The target is a putative adenylylsulphate kinase from an unclassified Hyphomicrobium, possibly a single domain of it.

Target sequence: MRKILIIGPPGSGKSTLARTLASKLPAVTFEGNEFAASAQLTCPIEIARHLGWVADQVAKSGQFVIANLCCETEDIRDAFQAHRSAYIIWVDRLKTASVSRFDRPPIFNIRVTMPGTPEQWASRIAIAIRRSVGAETRLCV

Starting minibinder sequence: MKDKSKKELIKSLTKRLKVLKKALKTLERSFKKDSGGDGPPTKLLRIIIKKVKEQIKEIEKELKQ

Co-folded model of the target and the binder:
Amino acid sequence: MRKILIIGPPGSGKSTLARTLASKLPAVTFEGNEFAASAQLTCPIEIARHLGWVADQVAKSGQFVIANLCCETEDIRDAFQAHRSAYIIWVDRLKTASVSRFDRPPIFNIRVTMPGTPEQWASRIAIAIRRSVGAETRLCV
Amino acid sequence: MKDKSKKELIKSLTKRLKVLKKALKTLERSFKKDSGGDGPPTKLLRIIIKKVKEQIKEIEKELKQ
């Protein structure tokens, strides 16, 4: 999977992880809150649907793409994944989140917890993602 | 150490620049096709394309240091 979604409450470190991971894969990045502000959108489902579609175009061309969005509920995550599934990274590093309404995702690929630096986690995640797509790039000789 | 770190950084930035340029071409083709499908409005796609162009320019500046 080349479409990657980083979810978690505000202030959990999604942007830092996204930038760090993008240098290691490498990947295109989209910051969900910046897109929403630039587009003057407030509906989380609409934001996720648009970014999901854009990410699909990039991923279909064979490039890694990382979007970070809070995605407080599963409906928002489903909107991002309306046409193609994403590799879901759940940033679960806040003990007392400022947003108490973040629903635990029932489906995810990696849960980022404490301890570990963004660099250490990005390295682990890059390896895991490359393994998940490795079968597609083999077969020399 | 410093020379190896700079070499690693240049390699990483070069790979990412290549990815971003390919992604930009893809998005611009989607924009030009005026896809009548499930895509976002043209205004929103322009915002996305602008953000990708900004990422490219940032990396190009770093490589020319």
């Amino acid at each position: 999977m080349r479409k990657i979604l980083i979810i978690g409450p505000p202030g959990s470190g999604k942007s830092t992880l996204a930038r760090t991971l993008a240098s290691k894969l490498p990947a295109v990045t989209f910051e969900g809150n910046e897109f929403a502000a630039s587009a003057q959108l407030t509906c989380p489902i609409e934001i996720a649907r648009h970014l999901g579609w854009v990410a699909d175009q990039v991923a279909k061309s064979g490039q890694f793409v990382i979007a970070n969005l809070c995605c407080e509920t599963e409906d928002i995550r489903d909107a991002f994944q309306a046409h193609r599934s994403a590799y879901i990274i759940w940033v679960d590093r806040l003990k007392t989140a400022s947003v108490s309404r973040f629903d635990r995702p029932p489906i995810f690929n990696i849960r980022v917890t404490m301890p570990g630096t963004p660099e250490q986690w990005a390295s682990r995640i890059a390896i895991a993602i490359r393994r998940s797509v490795g079968a597609e790039t083999r077969l020399c000789v | 150490m410093k020379d190896k770190s700079k070499k690693e950084l240049i390699k990483s930035l070069t790979k990412r620049l290549k990815v971003l340029k390919k992604a930009l071409k893809t998005l611009e083709r989607s924009f030009k096709k005026d896809s009548g499908g499930d895509g976002p409005p043209t205004k929103l796609l322009r915002i996305i394309i602008k953000k990708v162009k900004e990422q490219i320019k940032e990396i190009e500046k770093e490589l020319k240091q």

All structures and shifts in binding described here are computed predictions, and none has been confirmed by measurement.

The first design changes binder Pro41 to Arg, in the second helix, where the proline only grazes target His50. What follows for predicted binding is enhancement, and this becomes the running best. The arginine lies against the target's His50 and Trp53, probably because its long side chain reaches rings that proline cannot.

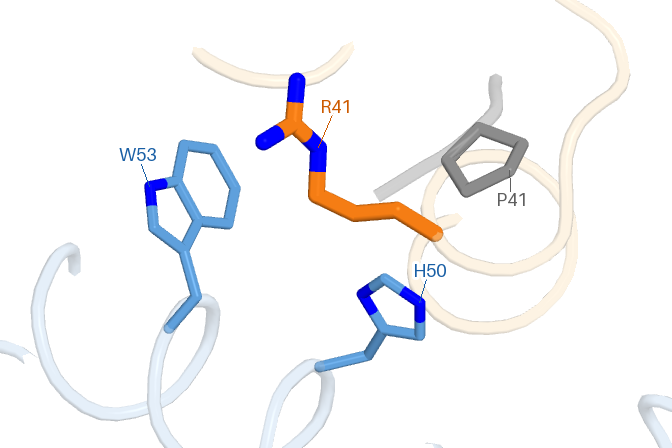
Pro41 to Arg beside target His50 and Trp53, with the old side chain gray, the new one orange and target residues blue. In every panel, a dashed line is a polar contact in that particular model; the text counts only contacts that most of the models share.

Three changes in the binder's first helix come next: Ser12 to Phe, Thr26 to Arg and Leu27 to Phe. The serine skims target Ser23, the threonine meets Gln57 and hydrogen-bonds to Ser61, and the leucine rests on Val58. Next to the running best, this variant is predicted to bind far worse. Both phenylalanines widen their contacts, but the pose shifts and the hydrogen bond disappears, suggesting that some of the added bulk fits poorly.

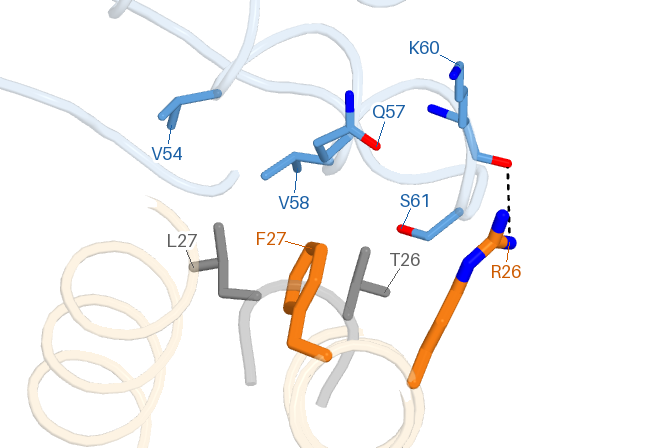
Thr26 to Arg and Leu27 to Phe near target Gln57, Val58 and Ser61.

Another design combines Ala23 to Met, Pro40 to Val, Arg41 to Met and Leu45 to Tyr. The alanine sits against target Val28 and Val58, the proline against Leu41 and Glu46, the arginine against His50 and Trp53, and the leucine against Val54. The model expects binding to fall. The pose moves, and binder Leu20 and Met23 both leave target Val28. Methionine may be too large for the alanine's place, though no change is isolated.

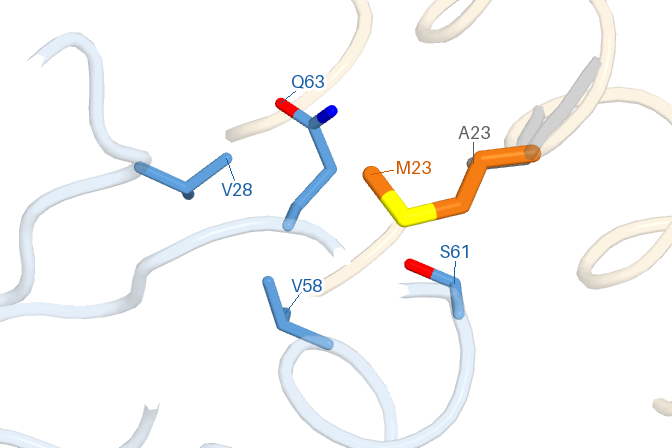
Ala23 to Met near target Val28, Val58 and Ser61, with the old binder laid onto the new pose.

Leu27 to Phe is then tried alone, replacing the leucine on target Val58. Predicted binding is far worse than that of the running best. The ring adds a contact with Gln57, but binder Thr26 loses both that residue and its hydrogen bond to Ser61. In these surroundings the ring seems to crowd its neighbor.

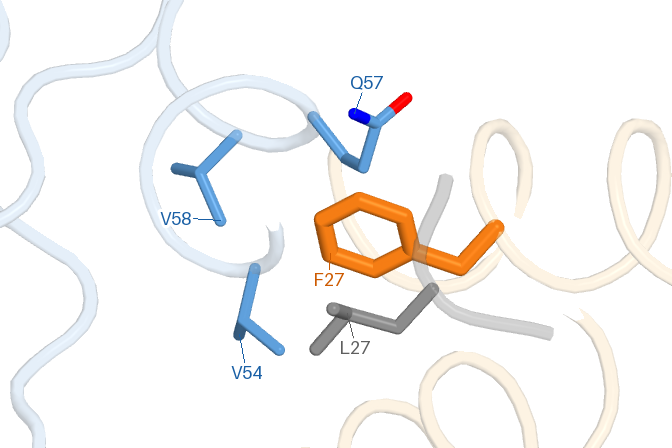
Leu27 to Phe near target Val54, Gln57 and Val58.

Ser12 to Phe and Thr26 to Arg return, now with Ile48 to Ala. The serine lies by target Ser23, the threonine on Gln57 and Ser61, and the isoleucine against Phe30, Phe35 and Val54. Predicted affinity improves, and all three changes are carried forward. Phe12 spreads across the target from Ser23 to Pro26, Arg26 leans on Ser61 and on Lys60 despite their shared positive charge, and Ala48 keeps only Phe30. Binder Lys43 gains hydrogen bonds to target Gln40 and the Ala39 backbone. The smaller residue may let the second helix settle differently, but the credit belongs to the set.

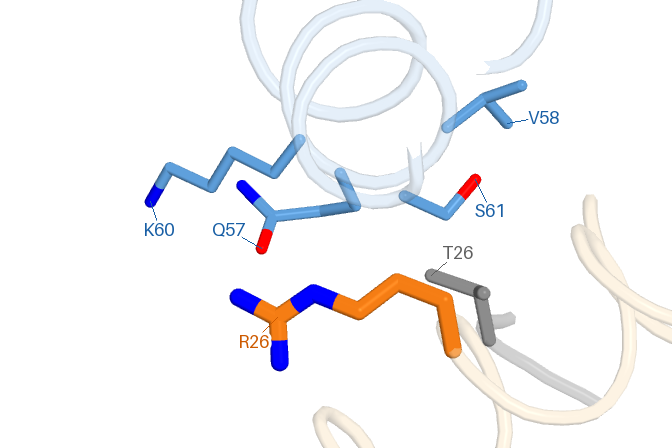
Thr26 to Arg near target Gln57, Lys60 and Ser61.

The binder is next changed by Asp34 to Tyr, at a loop position with no lasting target contact. No net effect on binding is predicted, and the change is left behind. The tyrosine reaches target Trp53, but a contact from a potentially mobile loop may be worth little.

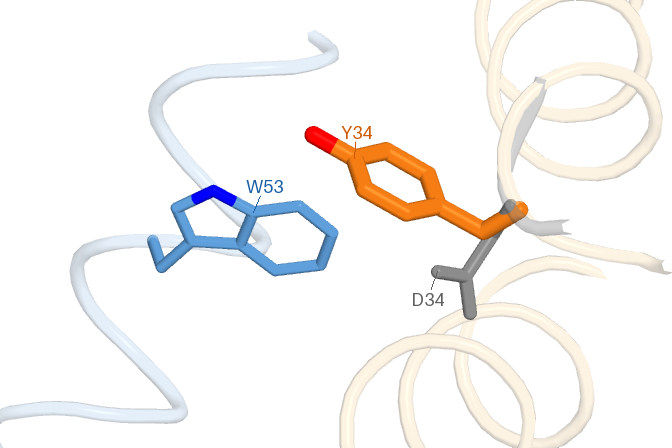
Asp34 to Tyr beside target Trp53.

Phe12 to Tyr, Arg16 to Leu and Gln55 to Glu follow together. The phenylalanine covers target Ser23 to Pro26, while the arginine and glutamine hydrogen-bond to the backbone of Ala27 and Thr29, respectively. This variant is modelled to bind far worse than the running best. Tyr12 keeps only a faint hold, and both hydrogen bonds vanish. Neither leucine nor charged glutamate has a side-chain donor, which plausibly weakens the attachment along this target strand.

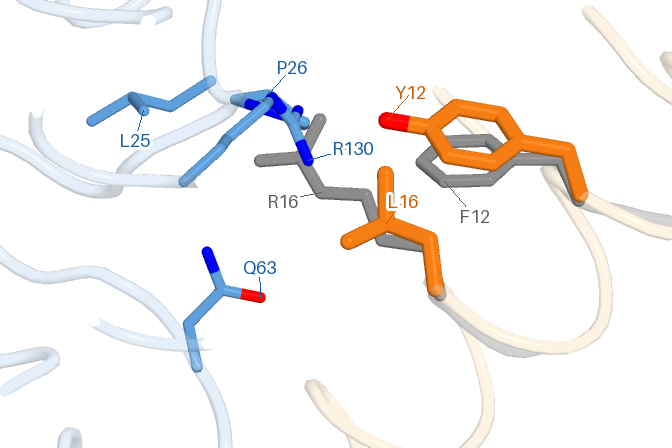
Phe12 to Tyr and Arg16 to Leu near target Leu25 and Pro26, with the old binder laid onto the new pose.

The next design makes Lys22 to Thr, Leu27 to Phe, Pro40 to Met and Glu62 to Met. The lysine touches target Gln63 and the leucine Val58, while the other two have no stable partner. The model expects binding to rise, and this becomes the running best. Thr22 keeps Gln63, Met40 reaches His50, and Met62 stays clear of the target. Phe27 now nestles among Phe30, Val54, Gln57 and Val58, and binder Arg26 hydrogen-bonds to the Gln57 backbone. The earlier Ile48 to Ala may have made room for a ring that previously fitted badly, although the gain cannot be assigned to Phe27 alone.

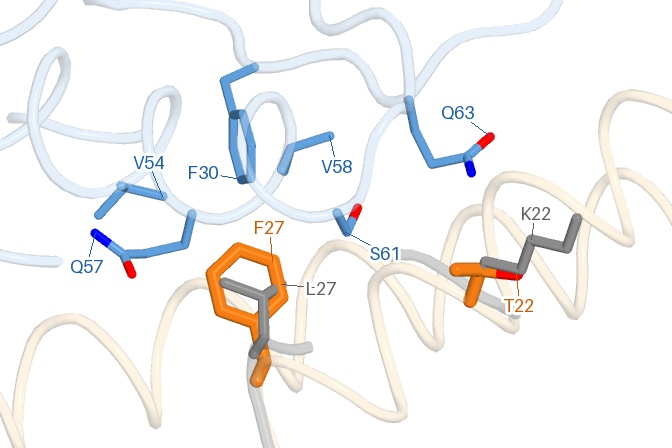
Leu27 to Phe and Lys22 to Thr near target Phe30, Val54, Val58 and Gln63.

Val19 to Ala shortens a binder side chain that touches target Pro26, Ala27 and Gln63. Predicted binding is on par with that of the running best, which keeps its valine. Alanine retains only Gln63, so the other contacts appear to contribute little.

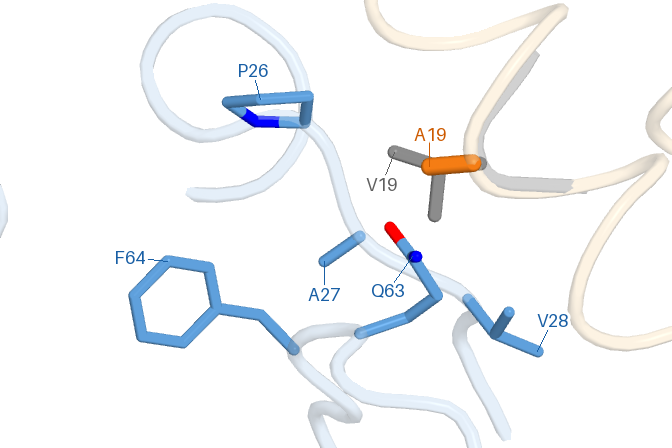
Val19 to Ala near target Pro26, Ala27 and Gln63.

Three aromatic changes come together in Phe12 to Trp, Leu20 to Phe and Lys43 to Trp. The old residues respectively cover target Ser23 to Pro26, touch Val28, and hydrogen-bond to Ala39 and Gln40. Computed affinity is greatly reduced. Phe20 still meets Val28, but Trp12 holds only Ser23, Trp43 makes neither hydrogen bond, and binder Arg16 loses Pro26 and Ala27. The larger rings apparently disturb more than they add.

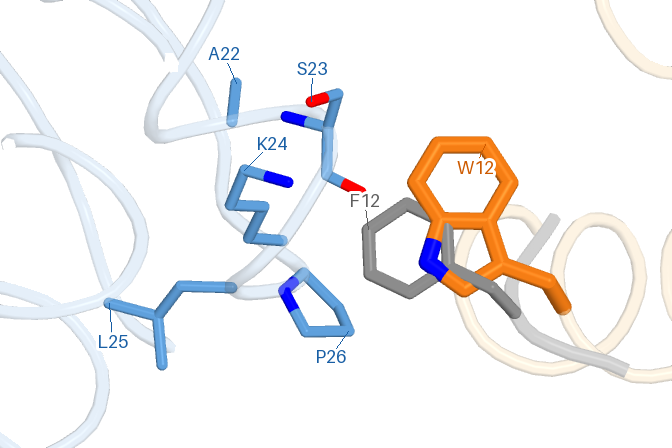
Phe12 to Trp beside target Ser23 to Pro26.

The binder is then changed by Lys15 to Ala, Val19 to Ala, Thr22 to Ile and Phe27 to Leu. The first three sit along target Pro26, Ala27 and Gln63, and the ring lies among Phe30, Val54, Gln57 and Val58. The prediction is no net effect, so the running best stands. Ala15 nearly loses Pro26, Ala19 and Ile22 keep Gln63, and Leu27 retains only Val58. The contacts do not explain this tolerance, which cautions against treating Phe27 as essential.

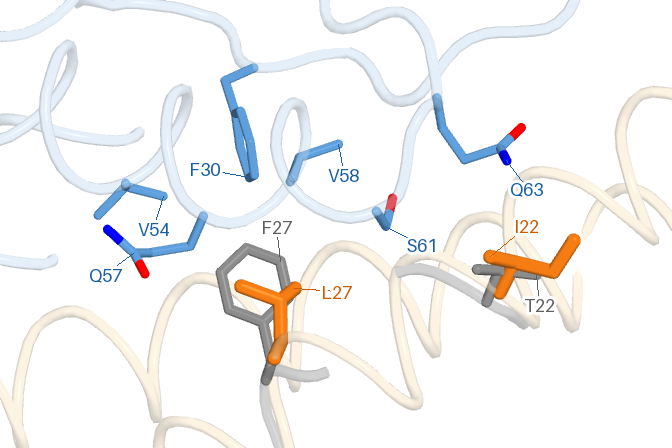
Phe27 to Leu and Thr22 to Ile near target Phe30, Val54, Val58 and Gln63.

Phe27 to Tyr is combined with Leu44 to Asn and Leu45 to Glu. The ring occupies the patch around target Val54, Leu44 touches Phe35, His50, Trp53 and Val54, and Leu45 touches Trp53. Next to the running best, the variant is predicted to bind far worse. The model cannot place it reliably, so its contacts are unknown. Burying polar and charged groups against this largely hydrophobic surface is probably costly.

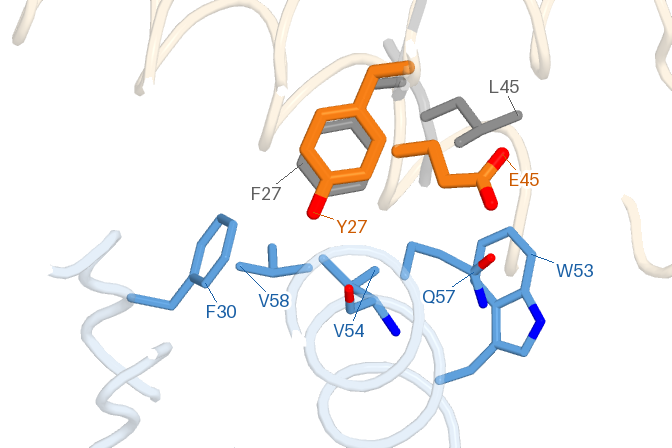
Phe27 to Tyr and Leu45 to Glu near target Phe30, Trp53 and Val54, with the variant laid onto the earlier design's pose.

Val19 to Ala recurs with Leu20 to Glu and Ser30 to Leu. The valine lies by target Pro26, Ala27 and Gln63, the leucine touches Val28, and the serine has no regular partner. The model expects binding to hold, and nothing is carried forward. Glu20 still touches Val28, and Leu30 reaches Gln57. Position 20 may be exposed enough for a charge to remain in water.

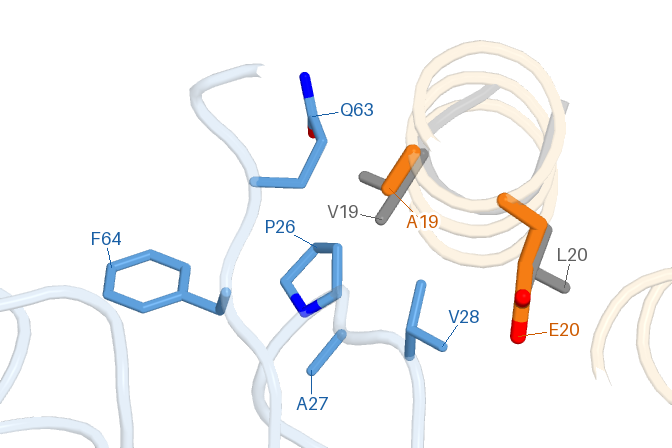
Val19 to Ala and Leu20 to Glu near target Pro26, Val28 and Gln63.

A further design makes Val19 to Asn, Lys43 to Gln, Ile47 to Asn and Gln55 to Asn. Besides the valine's contacts around target Pro26, this involves the lysine's hydrogen bonds to Ala39 and Gln40, the isoleucine's packing against Ser38 and Ala39, and the glutamine's hydrogen bonds to Thr29. Predicted binding is far worse than that of the running best. Asn19 moves toward Ser61, but the old hydrogen bonds go, Asn47 makes only glancing contact, and binder Phe12 loses most of its patch. Shorter reach at 43 and 55 and lost hydrophobicity at 47 could all contribute.

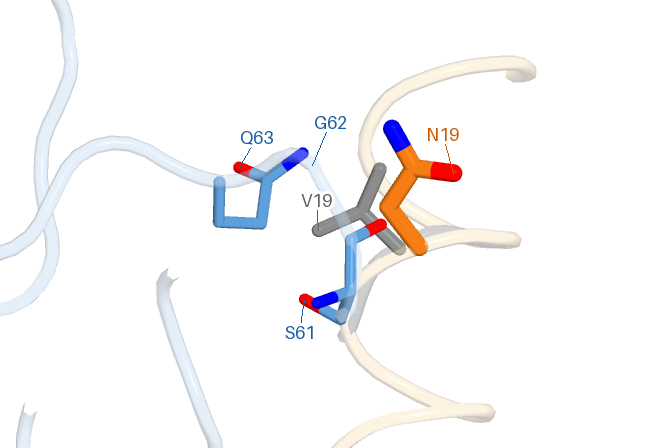
Val19 to Asn near target Ser61 and Gln63, with the old binder laid onto the new pose.

Val19 to Ala is also tried with Lys51 to Ser and Val52 to Ile. Val19 has its contacts around target Pro26, Lys51 touches Phe30 and forms a salt bridge with Glu34, and Val52 brushes Val28 and Phe30. Predicted affinity is essentially unchanged, and the running best remains. Ser51 keeps Phe30, while Ile52 settles against Val28. Either the salt bridge matters little or the new packing offsets its loss.

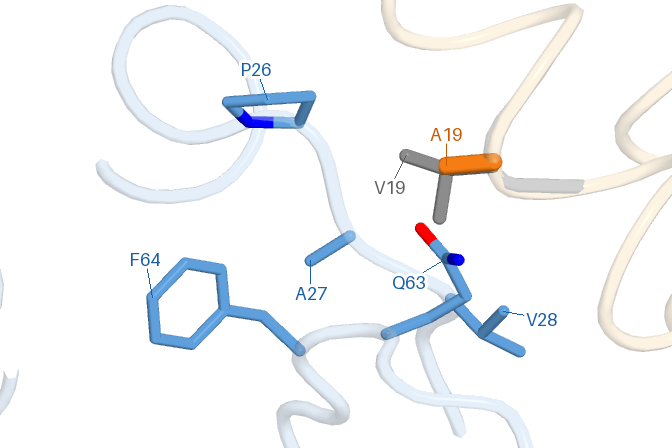
Val19 to Ala beside target Pro26, Ala27 and Gln63.

The binder is changed by Thr22 to Gln, Arg26 to Tyr, Leu44 to Tyr and Gln55 to His. The threonine touches target Gln63, the arginine hydrogen-bonds to Gln57, the leucine lies among Phe35, His50, Trp53 and Val54, and the glutamine hydrogen-bonds to Thr29. What follows is a large predicted impairment. Gln22 and Tyr44 form hydrogen bonds to Gln63 and His50, but Tyr44 leaves Trp53 and Val54, and the bonds to Gln57 and Thr29 disappear. The new polar contacts seem a poor trade for these.

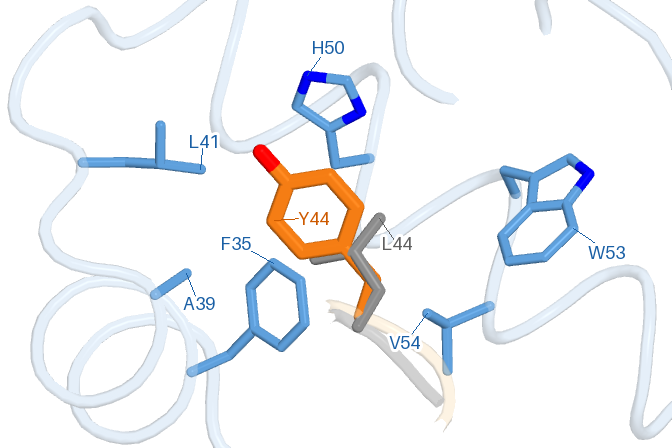
Leu44 to Tyr near target Phe35, His50, Trp53 and Val54.

Ser30 to Leu is tried alone, at a first-helix position without a persistent target contact. The variant is predicted to bind about as well as the running best, which is retained. Leucine reaches target Gln57, but a peripheral contact with a polar side chain probably adds little.

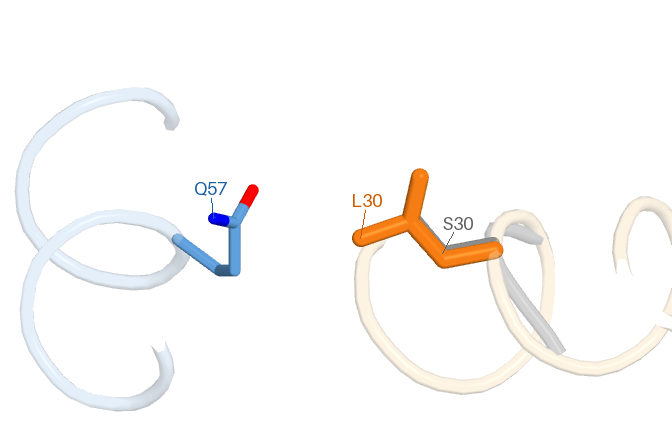
Ser30 to Leu beside target Gln57.

The best design overall carries Ser12 to Phe, Lys22 to Thr, Thr26 to Arg, Leu27 to Phe, Pro40 to Met, Pro41 to Arg, Ile48 to Ala and Glu62 to Met. Its interface is confidently modelled, and it is predicted to bind far better than the starting design.

Its sequence is: MKDKSKKELIKFLTKRLKVLKTALKRFERSFKKDSGGDGMRTKLLRIAIKKVKEQIKEIEKMLKQ

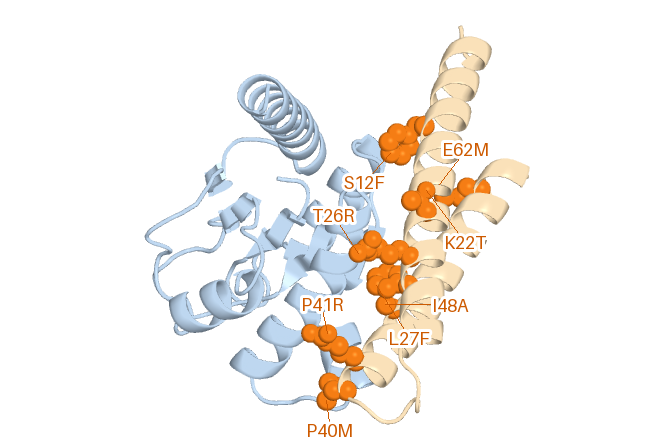
The whole final complex, with the target pale blue, the binder pale orange and side chains that differ from the start as orange spheres.

The predictions favor a fitted hydrophobic center on the target's Phe30, Phe35, Trp53, Val54 and Val58, supplied by binder Leu44 and Leu45, small alanines at 23 and 48, and Phe or Leu at 27. Around it they favor Phe12 across target Ser23 to Pro26, Ile47 against Ser38 and Ala39, and long side chains at 40 and 41 toward His50 and Trp53. They also favor keeping hydrogen-bond donors with sufficient reach: Arg16 to target Ala27, Arg26 to Gln57, Lys43 to Ala39 and Gln40, and Gln55 to Thr29. Binder positions 15, 19, 20, 22, 30, 34, 51 and 52 appear more forgiving.

The predictions argue against polar residues in the center, larger rings at 12, replacing Gln55, and Phe27 while Ile48 remains. Most of these preferences come from combined changes and are therefore inferences. Of the single changes, only Pro41 to Arg is predicted to strengthen binding, while added contacts from positions 30 and 34 bring no computed gain.